Biochemist: The target is the glycine cleavage system H protein from a Planctomycetota bacterium.

Target sequence: MRPSDRSYAESHEWAKLNGDIVLVGITDFAVEQLGELVYLDLPKPGRVLRKGESFGEVESVKAVSDLYAPADGEIVEVNSALSDDLDTLQTDPFGGGWLIKLRIKAPAQALSGLLDAKSYEQRVAAAH

Starting minibinder sequence: SRARYLREAGEEFLAARQFFARAYDRLEGDPRAQRAIVLAHRAVMKEMHGEYGRENMREVKRLAQRLKEAQQ

Predicted structure:
Amino acid sequence: MRPSDRSYAESHEWAKLNGDIVLVGITDFAVEQLGELVYLDLPKPGRVLRKGESFGEVESVKAVSDLYAPADGEIVEVNSALSDDLDTLQTDPFGGGWLIKLRIKAPAQALSGLLDAKSYEQRVAAAH
Amino acid sequence: SRARYLREAGEEFLAARQFFARAYDRLEGDPRAQRAIVLAHRAVMKEMHGEYGRENMREVKRLAQRLKEAQQ
Repeated sequence: MRPSDRSYAESHEWAKLNGDIVLVGITDFAVEQLGELVYLDLPKPGRVLRKGESFGEVESVKAVSDLYAPADGEIVEVNSALSDDLDTLQTDPFGGGWLIKLRIKAPAQALSGLLDAKSYEQRVAAAH
Repeated sequence: SRARYLREAGEEFLAARQFFARAYDRLEGDPRAQRAIVLAHRAVMKEMHGEYGRENMREVKRLAQRLKEAQQ
């Protein structure tokens, strides 16, 4: 069962709201579909994102995939250590494998339109 | 610039990815060898995406050619 304390995009990013900060990563399903990870490109703090905008990319042995912003916000922190520790992204995608932190202006509406964990589970189950 | 480099080196990135993907697939059933391939792939990607790759296009092209030849 994937964590219920966060929301999920159909493109397999997760978003966890805590106050005015949204923590962003990718799911274990995304990691499974990519396979062995070989490169991660993340932006610098200070960039302002719109929901659905590509903010980086992840490369594996078999694929390259864009990473999409699950919400509007300004990047205030990036997990820069992951570039030298891709194994953590693969083994702990919901914890230490976080990618960016967004500061948002309207917490009550920030994750509107994203899937809850149950809806995401159904979407992933249908993809098999 | 980085954008120009990525456009000009696109075939070289593809060649490296194809080399390592084929090597990885050939080693199915040997997880230690597959792990070694993944680690080598990571090192090559770091080099090709890094400052040296962007400033040394001839070396990036030579690396890609050596990888293509190693597949034969």

Structural biologist: All the structures and binding effects here are computed predictions, not measurements.

Biochemist: Binder V38, on helix 2, rests against target E36. Would the V38->H mutant be preferred over the starting design?

Structural biologist: No, the starting design is predicted to bind far better and remains the incumbent. The mutant has no reliable bound arrangement. Histidine may be too bulky or polar for this spot.

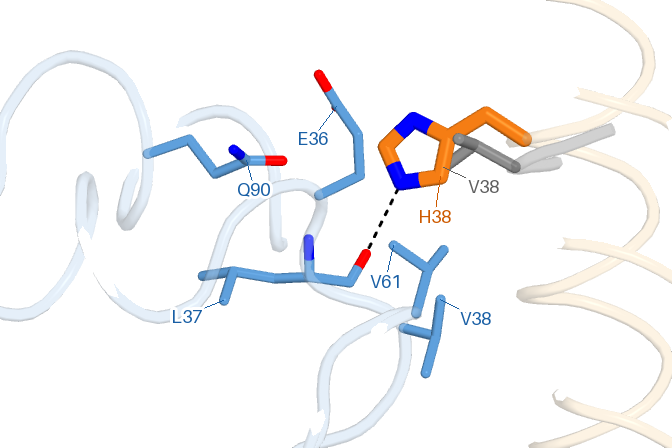
V38->H beside target E36, L37, V38, V61 and Q90, with the old side chain gray, the new one orange and target residues blue. Throughout, dashed lines are the polar contacts of just the one model drawn; only those that persist from model to model count as bonds in the text.

Biochemist: Binder Y24, on helix 1, lies against target E36 and V61. True or false: Y24->G costs some binding.

Structural biologist: True, the predicted loss is large, and the binder's placement becomes uncertain. Glycine removes the ring's contact surface and may also loosen the helix.

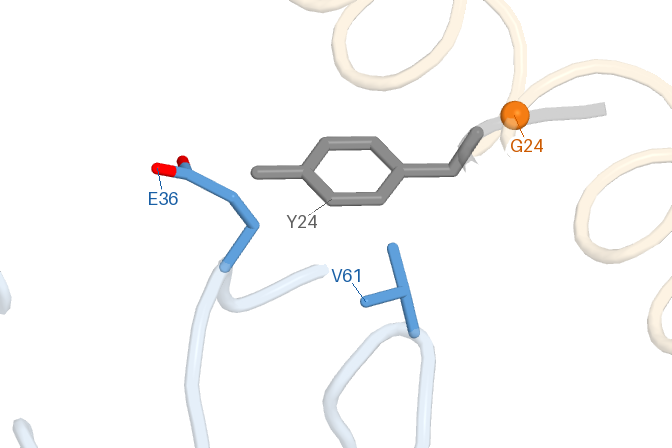
Y24->G with target E36 and V61.

Biochemist: Back at binder V38, next to target E36, might V38->N bind more poorly?

Structural biologist: Yes, far poorer binding is expected, with no convincing complex. Asparagine is close to valine in size, so its polarity may be the problem.

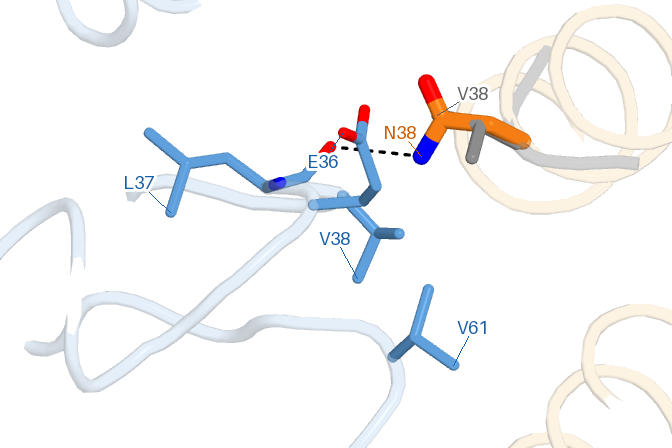
V38->N with target E36, L37, V38 and V61.

Biochemist: Binder M45, on helix 2, touches target Y39. With M45->G, would the complex be more or less stable?

Structural biologist: Much less stable, by prediction, and no clear binding mode emerges. Losing the side chain probably leaves a gap beside the target's aromatic ring.

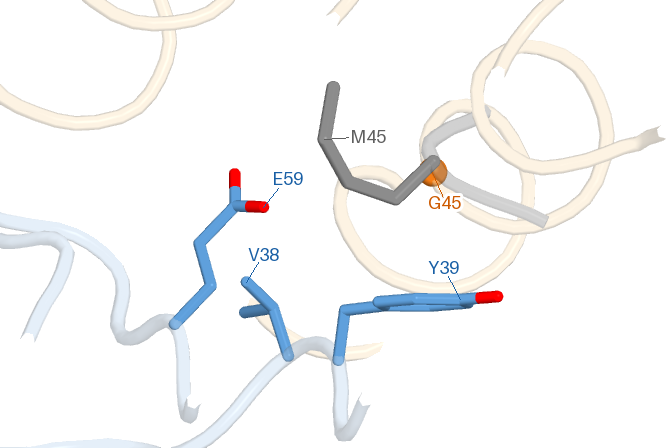
M45->G with target V38, Y39 and E59.

Biochemist: Binder R42, on helix 2, forms a salt bridge with target D87, hydrogen-bonds to the target's Q90 and L37 backbone, and touches its V38 and L86. How does R42->Q compare with the incumbent?

Structural biologist: It is predicted to underperform. Glutamine keeps the backbone bond and the packing but loses target D87 and Q90, suggesting that arginine's reach and charge matter.

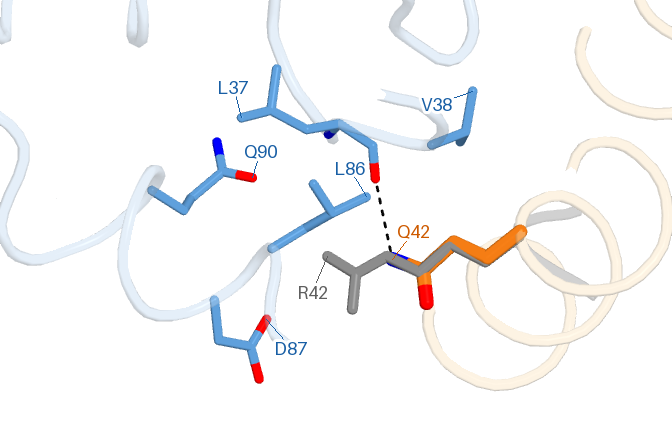
R42->Q with target L37, V38, L86, D87 and Q90.

Biochemist: Binder F20, on helix 1, only grazes target V61. Would F20->L be preferred?

Structural biologist: No, the incumbent is predicted to bind better. Leucine makes no consistent target contact. Binder H41 gains contact with target V61, but binder R2, R17 and H49 lose their links to target D41, V64 and E59, respectively. The ring may help position its neighbours.

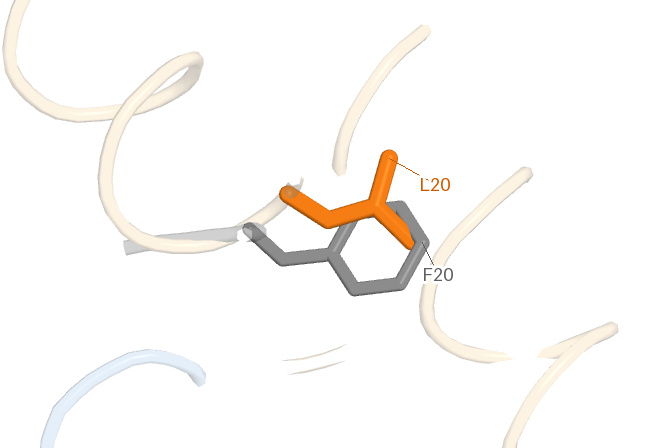
F20->L, with no target residue near enough to draw.

Biochemist: Consider binder R42 again, paired with target D87. True or false: R42->D sacrifices binding.

Structural biologist: True, a large loss is predicted, with no dependable placement on the target. Aspartate is short and negative, so it probably forfeits arginine's contacts while repelling target D87.

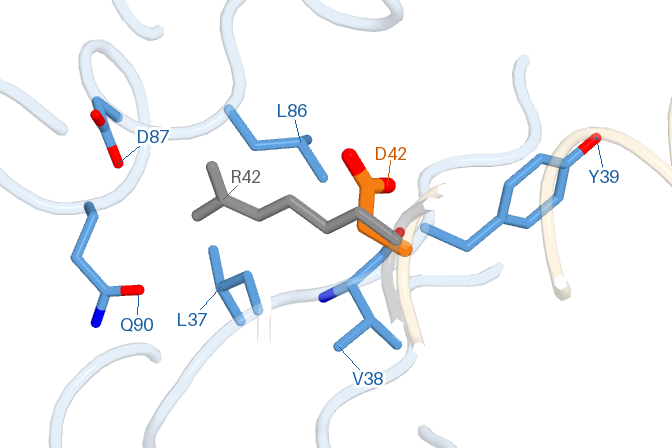
R42->D with target L37, V38, Y39, L86, D87 and Q90.

Biochemist: Where binder M45 meets target Y39, might M45->Q weaken binding?

Structural biologist: Yes, much weaker binding is expected. Glutamine touches target V38 and Y39, while binder R2 loses its salt bridge to target D41. Contact alone seems insufficient: a polar amide probably pays to shed water against this greasy patch.

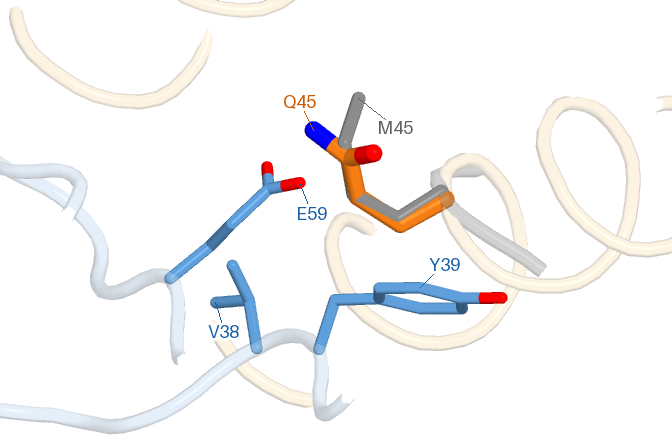
M45->Q with target V38, Y39 and E59.

Biochemist: If M45->L goes in at that same contact with target Y39, is the complex more or less stable?

Structural biologist: Far more stable, by prediction, and this mutant becomes the incumbent. Leucine sits against target V38 and Y39, as glutamine does, but its nonpolar surface probably suits them better. Binder R17 gains a hydrogen bond to the target's S60 backbone and contact with its A63. Binder R54 now touches target D41, although binder R2 loses its salt bridge there.

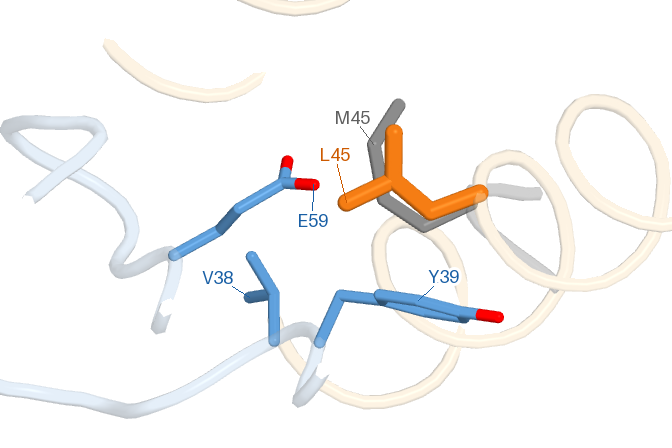
M45->L with target V38, Y39 and E59.

Biochemist: Binder H49, on helix 2, leans on target Y39 and hydrogen-bonds to target E59. How does H49->G fare against the new incumbent?

Structural biologist: It is predicted to fall far short. Glycine scarcely brushes target Y39, and binder R17 loses target S60 and A63, though binder R54 gains a bond to the target's L42 backbone. Histidine probably helps leucine cover the tyrosine patch.

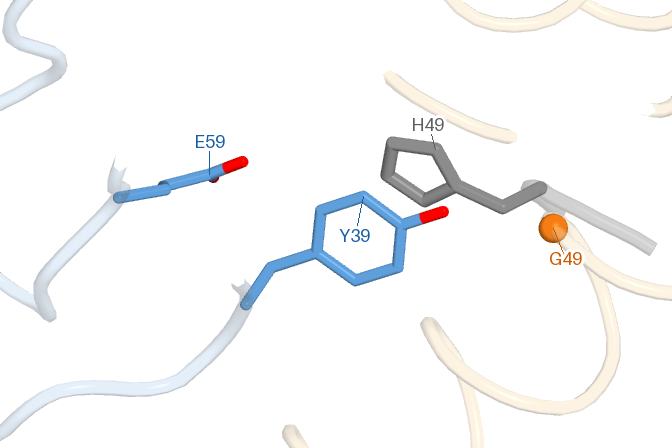
H49->G with target Y39 and E59.

Biochemist: Binder D25, on helix 1, has no lasting contact with the target. Would D25->E be preferred?

Structural biologist: No, neither is predicted to bind better, so the incumbent stays. Glutamate keeps the charge and likewise finds no regular partner, which probably explains the tie.

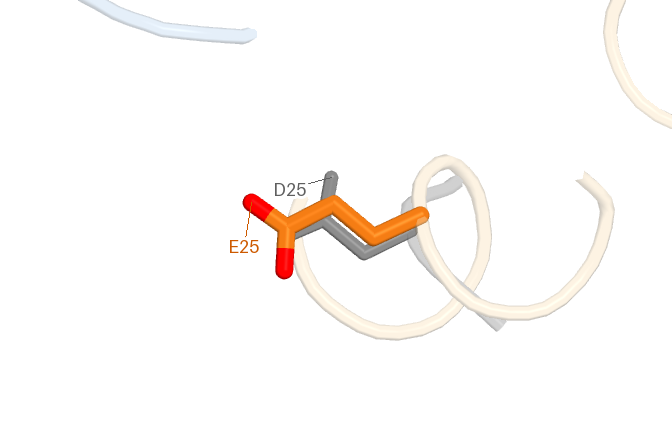
D25->E, with no target residue near enough to draw.

Biochemist: Binder Y24 covers target E36 and V61. True or false: Y24->F costs binding.

Structural biologist: False, predicted binding is about the same, and the incumbent keeps tyrosine. Phenylalanine still meets target E36, though not V61. The hydroxyl appears dispensable.

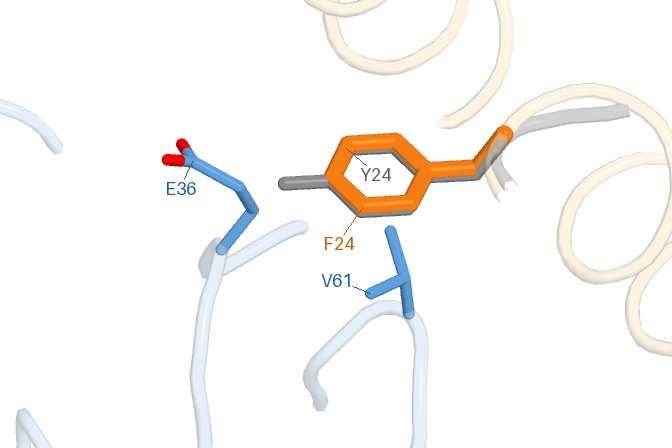
Y24->F with target E36 and V61.

Biochemist: Binder R35, on helix 2, makes a salt bridge with target D87. Might R35->E bind more poorly?

Structural biologist: Yes, far poorer binding is expected. Glutamate has no steady partner, and binder R17, H49 and R54 lose contacts with target A63, E59 and D41, respectively. Replacing attraction with repulsion near target D87 plausibly shifts the whole binder.

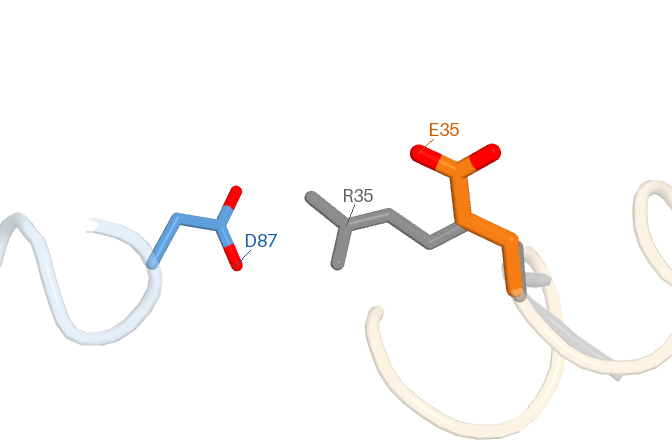
R35->E with target D87.

Biochemist: If Y24->V replaces the binder's ring beside target E36 and V61, is the complex more or less stable?

Structural biologist: Less stable, as modelled. Valine keeps no consistent target contact. Binder R17 picks up target V61 but loses its bonds to target E59 and S60, and binder R54 loses a bond to the target's F55 backbone. Taken with glycine and phenylalanine, this suggests the position needs an aromatic ring's reach.

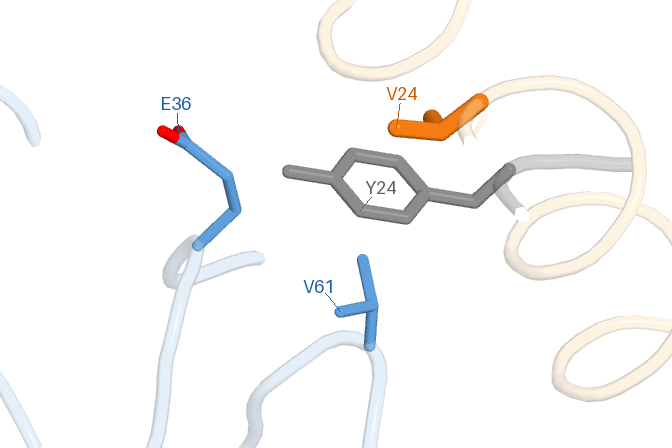
Y24->V with target E36 and V61.

Biochemist: Binder F13, on helix 1, rests on target E59 and V64. How does F13->Y compare with the incumbent?

Structural biologist: It is predicted to outperform it, and is carried forward alongside M45->L. Tyrosine stays against target E59 and adds a hydrogen bond to it, but no longer touches target V64. Binder H49 loses its own bond to target E59, and binder R17 loses target A63. The bond from hydroxyl to carboxylate probably outweighs those losses.

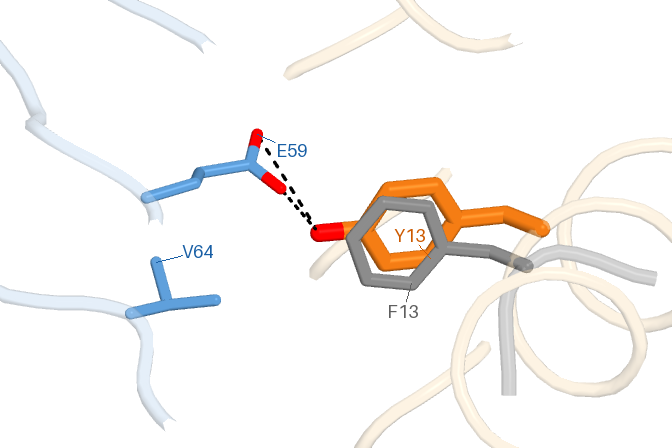
F13->Y with target E59 and V64.

Biochemist: Binder K46, on helix 2, forms a salt bridge with target D84. Would K46->R be preferred?

Structural biologist: No, predicted binding is similar, so lysine stays. Arginine makes the same bridge, suggesting that either positive side chain serves.

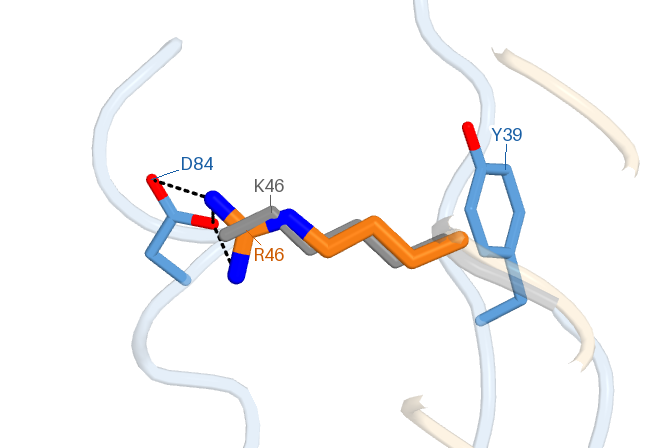
K46->R with target Y39 and D84.

Biochemist: Binder L45 nestles against target V38 and Y39. True or false: L45->K gives up some binding.

Structural biologist: True, and the predicted loss is large. Lysine touches target Y39 and E59 and forms a salt bridge with the latter, which binder R17 now also leans on. However, lysine loses contact with target V38. An added ion pair apparently cannot replace nonpolar packing here.

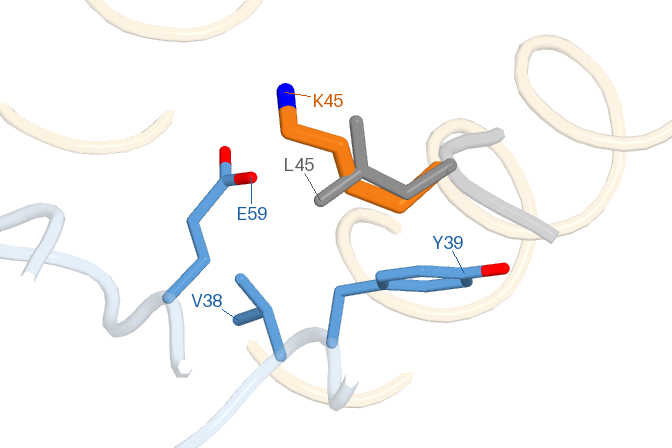
L45->K with target V38, Y39 and E59.

Biochemist: Which design is best overall?

Structural biologist: The one carrying M45->L and F13->Y. It is predicted to bind far better than the start, with a confidently modelled interface.

Final sequence: SRARYLREAGEEYLAARQFFARAYDRLEGDPRAQRAIVLAHRAVLKEMHGEYGRENMREVKRLAQRLKEAQQ

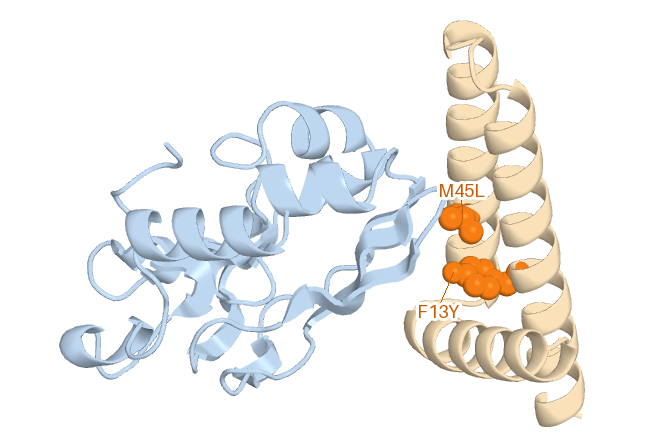
The final complex, with the target pale blue, the binder pale orange and the side chains from F13->Y and M45->L as orange spheres.

Biochemist: So what does this target want from a binder?

Structural biologist: The predictions favor nonpolar cover for target V38 and Y39, surrounded by partners for the target's acidic residues. Leucine is the best residue tried at binder position 45, flanked by binder H41 and H49. Beside target E36, they favor valine at binder position 38 and an aromatic ring at 24. Binder F20 is worth keeping despite its minimal contact.

For the acids, they favor arginines at binder positions 35 and 42 facing target D87, lysine or arginine at 46 facing target D84, and tyrosine at 13 bonding to target E59. In the final model, binder R17 also pairs with target E59, binder R54 with target D41, and binder K61 with target E57 and E59, although no mutant tests those binder positions or H41.

In the binder, the predictions argue against glycine at 24, 45 or 49, smaller aliphatic replacements for the rings at 20 and 24, polar or charged side chains at 45, and polar ones at 38. They also disfavor removing the positive charge that faces target D87, and reversing it even more.